An aspartate on a small, acidic loop stands out at this site on the target, a cupin domain-containing protein. The binder is an antibody Fv. Every structure and binding effect described here is computed, not measured.

Target sequence: MKIVRVYSGDDGESHFEDVTAEEMVNIVNKVGSGDVTLGLRPSPSFSDYHNAPRLQYVVNLSGTAEFECADGTKCQMEPGDILVAEDLEGHGHIARSLGDTPRASLAVPLESKTR

Starting design: VH: EVQLVESGGGLVQPGGSLRLSCAASGFPFSKYYMNWVRQAPGKGLEWVGEIKNNILEYTTHYAESVKGRFTISRDDSKNSLYLQMNSLKTEDTAVYYCARLKFRRRDLNGELEYDVPWGQGTTVTVSS VL: DIVMTQTPLSLSVTPGQPASISCKSSQSLESLIGRDYLNWVLQKPGQSPQRLIYEASNRLSGVPDRFSGSGSGTDFTLKISRVEAEDVGVYYCMQDTDDPTFGQGTKLEIK

Structure prediction before any mutation:
């Protein structure tokens, strides 16, 4: 199970960082207000640079996602992998659905006052 | 060599104006948010304000004590940060530092995002 | 604004003895992933401030291992296991979760 955060640095760019299982246990208990949402996307698909819509973690349920930051780093997410999305401002990241398997994901809101 | 050098301090009367400059070298200045911090004689450090980069449209934030009187700007082509101080008060007497304050480790493989040493500061004295 | 409160405001220590400085914040400094955005900054006499510790417990390169940071949430401590003459100065805690704020400072002197 891969767990990666995408966050905005003091350079206004998004960056990836690995999240440990212990850190993720700490995150799951910080559920914020808002709806848990099911995302459905065709594969292949492309979303140009955008920010996370809110603090959330996204569990990939089917298909392969690829996230890309402006420094050219990429992170591929398989079913069961988790993205912790924190880049609420700045340049943001690219999101792709790869291959022919439609992508499904579950987004869980996190506490908005957490930094 | 990574360096921040402040200048433009001096003696000014209450109600006056002064413009401070900070010259940056040895790091990609235009990439980072930059801050002003001040220290009154015999007192602690006080954050003055921050300016973002072009991605965040150079948005500024200020401490309440200076809001409306101080303006931060930058010129990325000259690697320079500025503090325009208007309507100066005696309580603005301080050494002023430019700094990159927010520091996050970006790369866990042992390469840190650069910590930028503080400059030597420039002294502003507001007295009649 | 997040208020940072340091205790004590002054310390006088015999060389070779330990020192401990407390910093309390008015709000949790814990990030989403459980990292505490608390820094320790030293200003030696006649010098500019320098960062010693970031994220509560991580020493910057070149900082001696006699300096250690600990704590989480709202309560943080800087410890110096054996104070040396070069350690004199004013120690500040600073939070950098958003707009930064500093503690009042703790002046460390040699007895």
């Amino acid at each position: 199970m891969k767990i990666v955060r995408v966050y905005s640095g003091d350079d206004g760019e998004s960056h990836f960082e690995d999240v440990t299982a212990e850190e993720m246990v700490n995150i799951v208990n910080k559920v914020g207000s808002g709806d848990v949402t099911l995302g459905l996307r065709p594969s292949p698909s492309f979303s140009d640079y955008h920010n996370a819509p809110r603090l959330q973690y996204v569990v990939n349920l089917s298909g392969t996602a690829e996230f890309e930051c402006a420094d050219g780093t990429k992170c591929q997410m398989e079913p069961g992998d988790i993205l912790v999305a924190e880049d609420l401002e700045g340049h943001g990241h690219i999101a792709r659905s790869l291959g022919d398997t439609p992508r499904a994901s579950l987004a869980v809101p996190l506490e908005s006052k957490t930094r | 060599e990574v360096q921040l050098v402040e200048s433009g301090g001096g003696l000014v009367q209450p109600g006056g104006s002064l413009r401070l400059s900070c010259a940056a070298s040895g790091f990609p200045f235009s990439k980072y948010y930059m801050n002003w911090v001040r220290q009154a004689p015999g007192k602690g450090l006080e954050w003055v304000g921050e300016i973002k980069n072009n991605i965040l449209e150079y948005t500024t934030h200020y401490a309440e004590s200076v809001k409306g009187r101080f303006t931060i700007s930058r010129d990325d082509s000259k690697n320079s940060l500025y503090l325009q101080m208007n309507s100066l008060k005696t309580e603005d007497t301080a050494v002023y530092y430019c700094a990159r304050l927010k520091f996050r480790r970006r790369d866990l493989n042992g390469e840190l995002e650069y910590d930028v040493p503080w400059g030597q500061g420039t002294t502003v004295t507001v007295s009649s | 604004d997040i208020v940072m409160t340091q205790t004590p405001l002054s310390l006088s220590v015999t060389p070779g003895q330990p020192a401990s400085i407390s910093c309390k914040s008015s709000q949790s400094l814990e990030s989403l992933i459980g990292r505490d955005y608390l820094n320790w900054v030293l200003q030696k006499p006649g010098q500019s401030p320098q960062r010693l510790i970031y994220e509560a417990s991580n020493r910057l390169s070149g900082v001696p291992d006699r300096f250690s940071g600990s704590g989480s949430g709202t309560d943080f401590t800087l410890k110096i296991s054996r104070v040396e003459a070069e350690d004199v100065g004013v120690y500040y805690c600073m939070q950098d979760t958003d707009d930064p704020t500093f503690g009042q400072g703790t002046k460390l002197e040699i007895k």

Numbering is sequential along each chain, with no antibody scheme, and binder residues are labelled heavy or light. The aspartate is target Asp10. At the start, it forms a salt bridge with heavy Arg100 and a backbone hydrogen bond with heavy Tyr33, while light CDR-L1 reaches target Glu17, Glu23 and Lys30. Each candidate is built on, and compared with, the incumbent: the best design so far.

## Candidate 1

Heavy Arg106 to Ser, light Ser28 to Asp and light Glu30 to Asp are together predicted to boost binding. The shorter acid at light 30 keeps the salt bridge to target Lys30 and adds a backbone hydrogen bond to target Thr114. The other new residues only graze the surface, while heavy Lys52 gains a salt bridge to target Glu89. All three mutations carry forward.

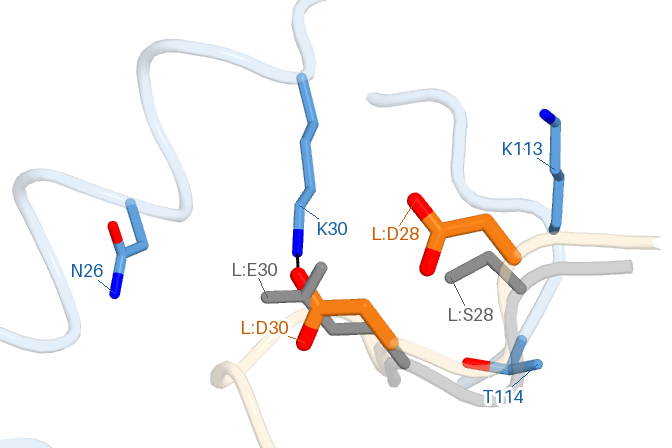
Light Glu30 to Asp and Ser28 to Asp near target Lys30, Lys113 and Thr114, with old side chains gray, new ones orange and target residues blue. In every panel, a dashed line is a polar contact in that particular model; some don't hold up in repeat predictions, and the text doesn't count them.

## Candidate 2

With heavy Lys102 to Leu, Ser106 to Arg and Asp107 to Pro, predicted affinity rises. Heavy Pro107 rests against target Phe16 and Glu17, whereas the aspartate made only glancing contact. Proline may stiffen the loop while removing a negative charge near an acid. Heavy Leu102 lies against target Asp10 as the lysine did, and heavy Glu50 gains a salt bridge to target Arg115. This becomes the incumbent.

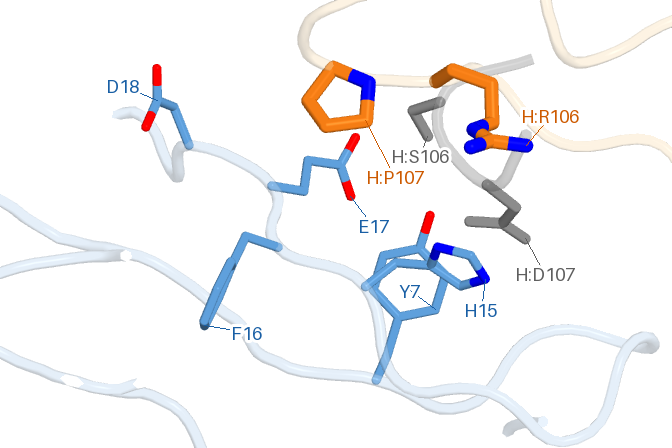
Heavy Asp107 to Pro and Ser106 to Arg near target Tyr7, Phe16 and Glu17, with the old binder laid onto the new pose.

## Candidate 3

The calculation disfavors heavy Tyr33 to Phe, heavy Leu56 to Met and light Leu32 to Tyr. Light Leu32 nestles among target Ile27, Lys30, Leu55, Glu86, Leu110 and Ser112, with a backbone hydrogen bond to target Asn26. Tyrosine reaches only target Leu55 and Lys113, suggesting that its ring is too bulky for this partly hydrophobic patch. Heavy Phe33 preserves the backbone bond to target Asp10.

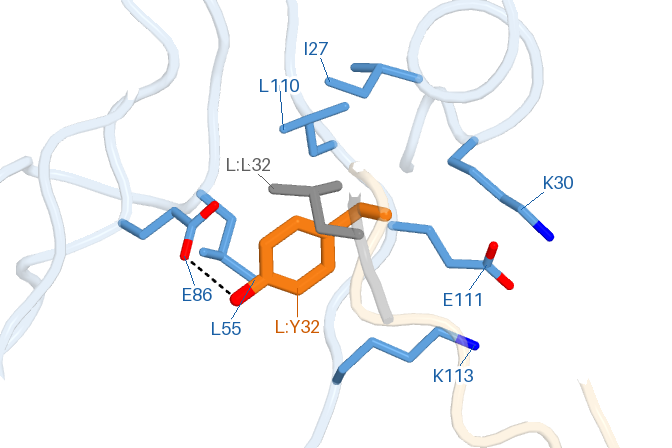
Light Leu32 to Tyr among target Ile27, Leu55, Leu110 and Lys113.

## Candidate 4

Heavy Asn53 to Ile, light Arg35 to Lys and light Asp98 to Glu make predicted affinity fall sharply. Isoleucine cannot reproduce the asparagine's hydrogen bond to the backbone of target Asp11, and heavy Tyr33 loses its backbone bond too. Light Lys35 keeps the charge but lacks arginine's salt bridges to target Glu17 and Glu23. Spanning those acids may require the longer, forked side chain.

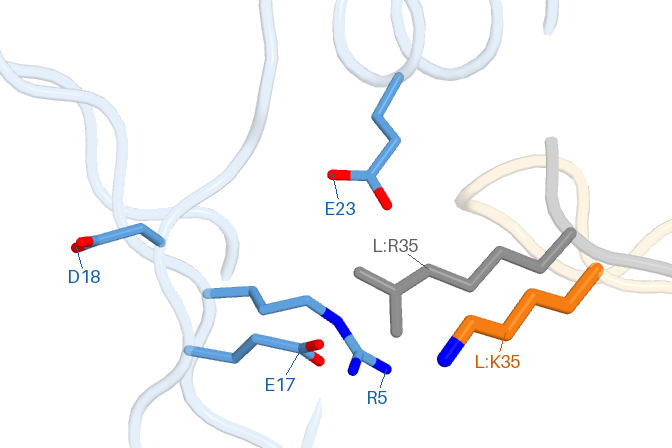
Light Arg35 to Lys beside target Arg5, Glu17 and Glu23.

## Candidate 5

A candidate with heavy Pro107 to Gly, light Asp30 to Leu and light Ile33 to Leu underperforms in silico. Light Leu30 cannot form the salt bridge to target Lys30. Heavy Gly107 trades proline's packing for a backbone hydrogen bond with target Phe16 and probably loosens the loop. Light Leu33 retains its contacts and adds target Val19, making it the least obvious cause.

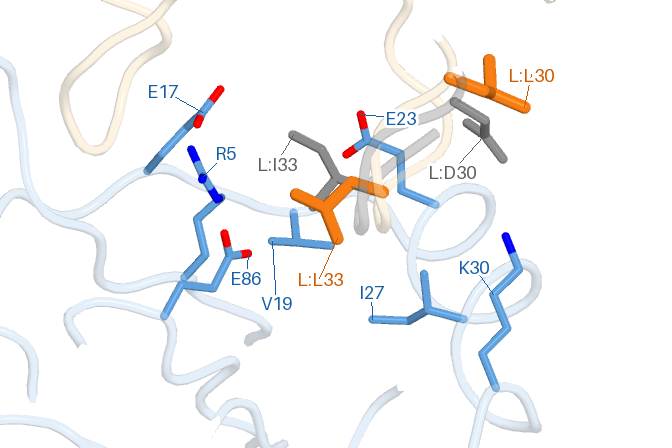
Light Ile33 to Leu and Asp30 to Leu near target Arg5, Val19, Ile27 and Lys30.

## Candidate 6

Heavy Leu56 to Asp and Pro107 to Val are predicted to diminish binding greatly. The leucine lies against target Glu89 and Gly90, so aspartate puts one negative charge beside another. Valine loses proline's hold on target Phe16 and Glu17. Both repulsion and lost packing plausibly contribute.

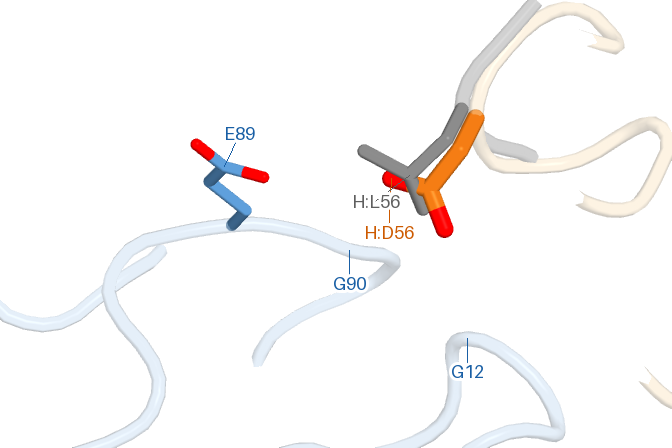
Heavy Leu56 to Asp beside target Gly12, Glu89 and Gly90.

## Candidate 7

After heavy Tyr32 to His, Asn53 to Phe and Leu56 to Tyr, predicted affinity decreases steeply. The new rings at heavy 53 and 56 both find target surface to lie against. However, heavy His32 lets go of target Asp10 and Asp11, and the hydrogen bonds from heavy 33 and 53 to that loop disappear. Extra aromatic contact seems a poor substitute for this polar fit.

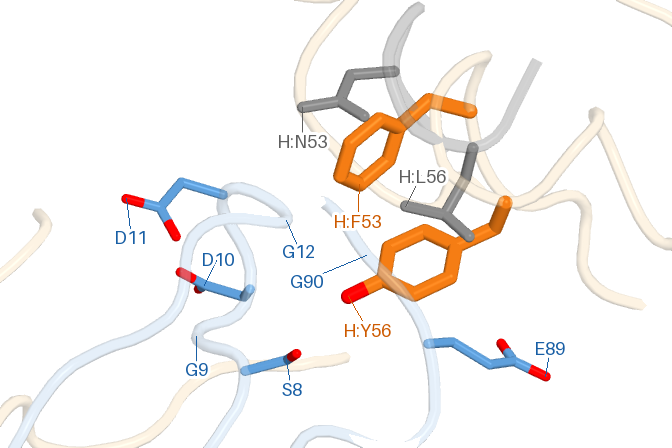
Heavy Leu56 to Tyr and Asn53 to Phe near target Asp10, Asp11, Gly12 and Glu89.

## Candidate 8

Heavy Arg106 to Ser with light Asp30 to Glu is favored by the calculation. Either acid bridges to target Lys30, and either residue at heavy 106 merely brushes the target, so these contacts explain little. Elsewhere, light Tyr37 gains a hydrogen bond to the backbone of target Arg115, while heavy Glu50 loses its salt bridge and light Leu32 its contact with target Ile27. Both mutations enter the incumbent.

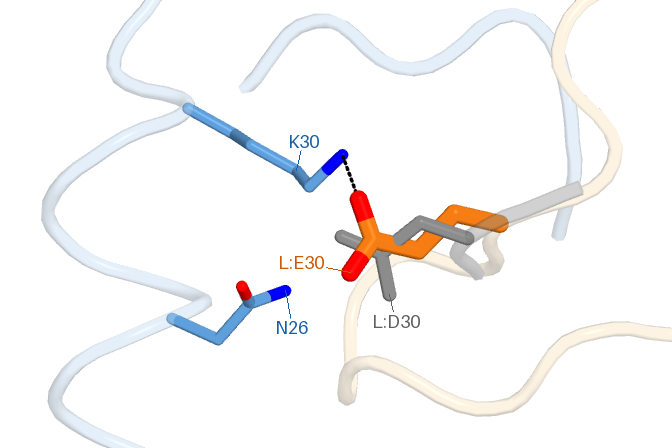
Light Asp30 to Glu beside target Asn26 and Lys30.

## Candidate 9

With heavy Arg100 to Leu and Leu102 to Arg, predicted affinity falls far below the incumbent's. The salt bridge from heavy 100 to target Asp10 vanishes, and heavy Arg102 touches that aspartate without replacing the bridge. Heavy Tyr32 also loses its packing, and heavy Tyr33 its bond to target Asp10. The placement of the positive charge appears to matter.

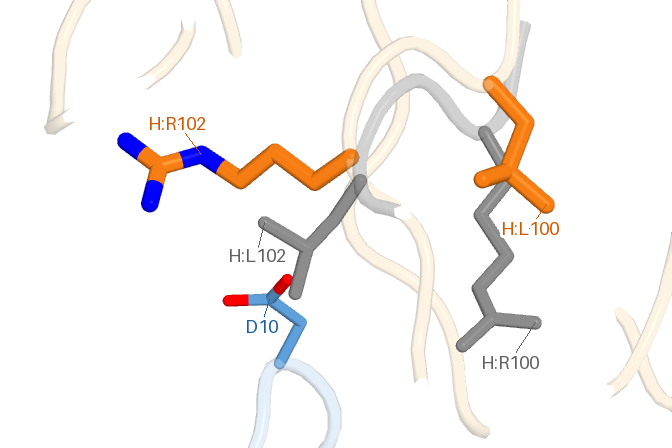
Heavy Leu102 to Arg and Arg100 to Leu around target Asp10.

## Candidate 10

Heavy Tyr33 to His, light Leu32 to Thr and light Thr97 to Asp are strongly disfavored by the calculation. The original residues meet the target's Asp10 loop, Leu55 patch and Thr114, respectively. Small, polar threonine may fill the patch poorly, but the complex cannot be modelled reliably, so the new contacts are unknown.

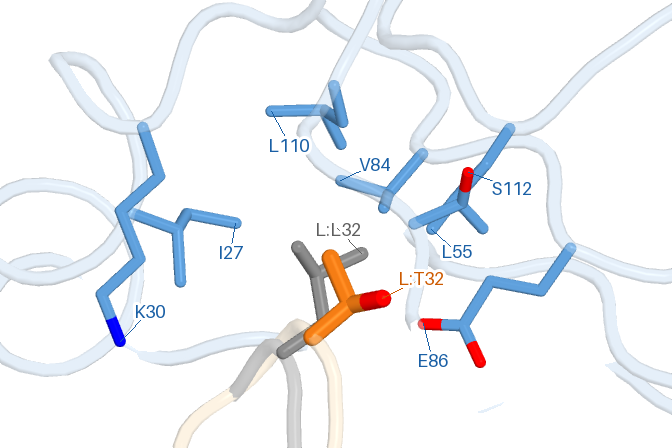
Light Leu32 to Thr with target Lys30, Leu55, Glu86 and Leu110.

## Candidate 11

Combining heavy Tyr32 to Lys, light Asp28 to Gly and light Ser31 to Asn decreases predicted affinity markedly. Yet heavy Lys32 forms a salt bridge to target Asp10, and light Asn31 makes backbone hydrogen bonds to target Lys30 and Thr114. Against these gains, the tyrosine's packing is lost, as is the bridge from heavy Lys52 to target Glu89. The contacts do not readily explain so large a drop.

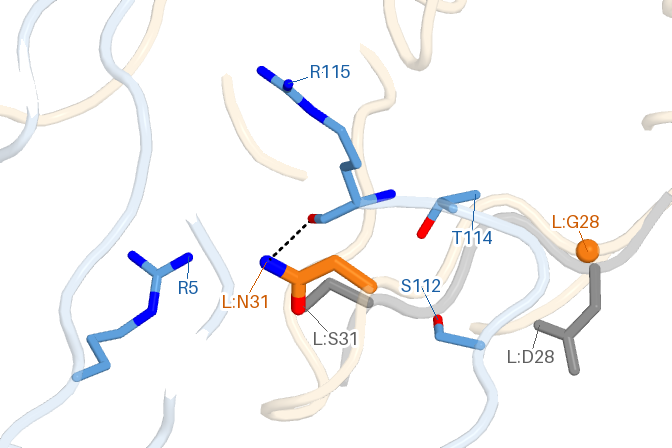
Light Ser31 to Asn and Asp28 to Gly near target Ser112, Thr114 and Arg115.

## Candidate 12

Carrying heavy Lys31 to Tyr, light Glu30 to Phe and light Thr97 to Leu, this candidate badly underperforms in silico. Phenylalanine has no charge to pair with target Lys30, and leucine adds bulk where light Thr97 meets target Thr114. With no dependable model of the complex, these remain possible causes only.

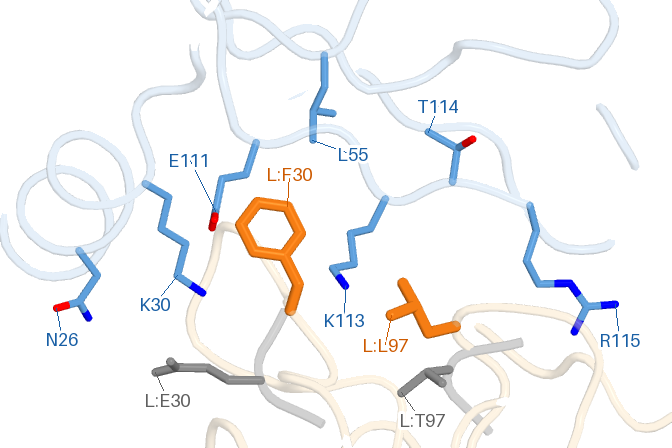
Light Glu30 to Phe and Thr97 to Leu with target Lys30, Thr114 and Arg115.

## Candidate 13

Heavy Tyr33 to Phe, Asn53 to Asp and Leu102 to Val are predicted to diminish binding severely. The hydrogen bonds to target Asp10 and Asp11 are lost, along with heavy Tyr32's packing and heavy Lys52's salt bridge. Since heavy Phe33 keeps its backbone bond in candidate 3, suspicion falls on its companions: aspartate has no side-chain donor and faces an acidic loop, while valine scarcely reaches target Asp10.

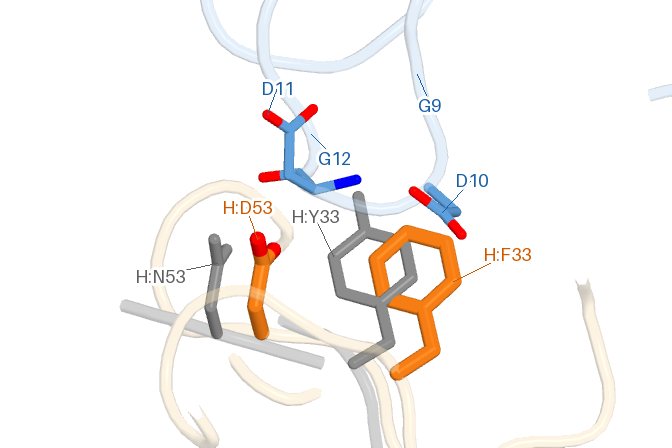
Heavy Tyr33 to Phe and Asn53 to Asp beside target Asp10, Asp11 and Gly12.

## Candidate 14

With heavy Lys31 to Tyr, light Glu30 to Tyr and light Tyr37 to Asn, predicted affinity falls steeply. The mutations remove the acid paired with target Lys30 and the tyrosine that lies on target Thr114 and bonds to the backbone of target Arg115. The binder's placement is too uncertain to say what the replacements do.

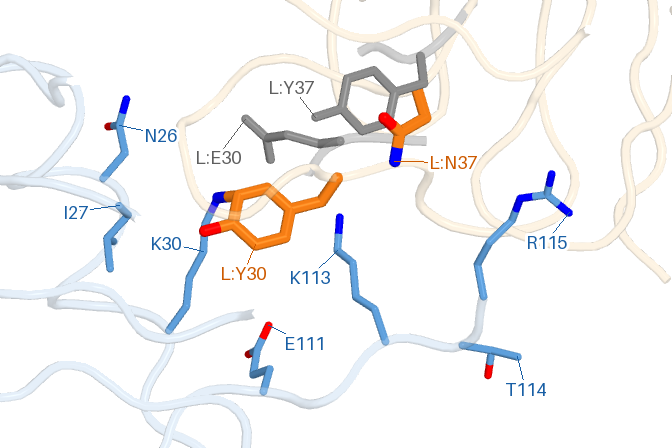
Light Glu30 to Tyr and Tyr37 to Asn with target Lys30, Thr114 and Arg115.

## Candidate 15

Heavy Asn53 to Tyr, heavy Leu56 to Trp and light Arg35 to Ala underperform in silico by a wide margin. Alanine cannot bridge to target Glu17 and Glu23, and the large rings may crowd CDR-H2 near target Asp11 and Glu89. No trustworthy bound arrangement emerges to check this reading.

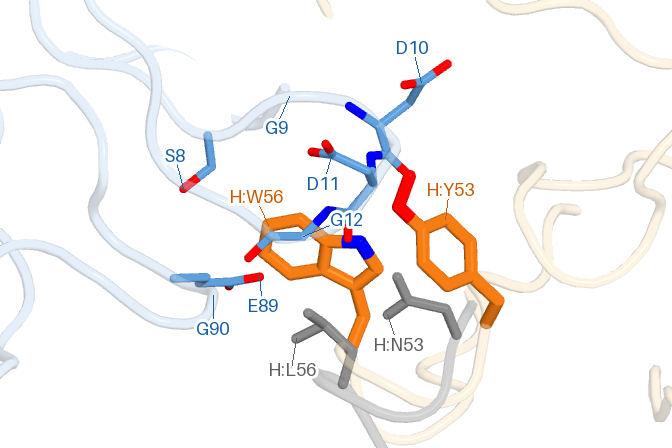
Heavy Leu56 to Trp and Asn53 to Tyr with target Asp11, Gly12, Glu89 and Gly90.

## Candidate 16

On changing heavy Ser106 to Arg, light Asp28 to Ser and light Asp36 to Asn, predicted affinity decreases. None of these positions has firm target contact before or after. Nearby, light Leu32 loses contact with target Lys30 and Ser112, and light Ile33 with target Glu23, which suggests an indirect shift in CDR-L1.

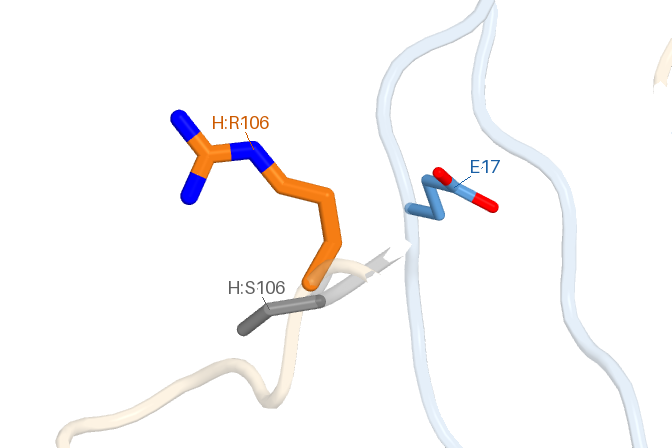
Heavy Ser106 to Arg near target Glu17.

## What the target asks of a binder

Candidate 8 is the best design, with predicted affinity far above the start and a confidently modelled interface. It retains heavy Lys102 to Leu, Arg106 to Ser and Asp107 to Pro, plus light Ser28 to Asp.

Final design: VH: EVQLVESGGGLVQPGGSLRLSCAASGFPFSKYYMNWVRQAPGKGLEWVGEIKNNILEYTTHYAESVKGRFTISRDDSKNSLYLQMNSLKTEDTAVYYCARLLFRRSPLNGELEYDVPWGQGTTVTVSS VL: DIVMTQTPLSLSVTPGQPASISCKSSQDLESLIGRDYLNWVLQKPGQSPQRLIYEASNRLSGVPDRFSGSGSGTDFTLKISRVEAEDVGVYYCMQDTDDPTFGQGTKLEIK

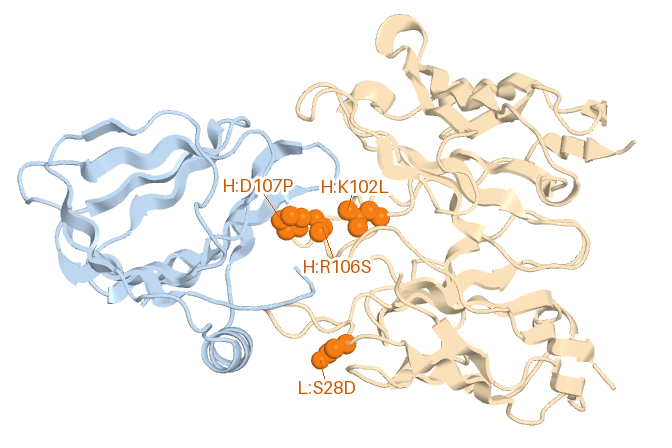
The final complex, with the target pale blue, the binder pale orange and side chains that differ from the start as orange spheres.

Because mutations always come in groups here, each positional preference is an inference. Around target Asp10 and Asp11, the predictions favor a precise polar fit: arginine at heavy 100 for the salt bridge, asparagine at heavy 53 as a compact hydrogen-bond donor, and tyrosines at heavy 32 and 33 for packing, with the latter also pairing backbones. Nonpolar heavy Ile55, Leu56 and Leu102 surround these contacts, and heavy Lys52 pairs with target Glu89. Proline is the favored choice at heavy 107.

On the light chain, the predictions favor an acid of either length at 30 for target Lys30, leucine at 32 for the target's Leu55 and Leu110 patch, and an aliphatic residue at 33. They also favor arginine at light 35 for target Glu17 and Glu23, and tyrosine at light 37 against the target's tail.

The predictions argue against acids at heavy 53 or 56, rings at heavy 53 or light 32, uncharged replacements at light 30, and giving up the arginine at heavy 100 or light 35. Above all, they favor designs that keep the hydrogen bonds to the target's Asp10 loop intact.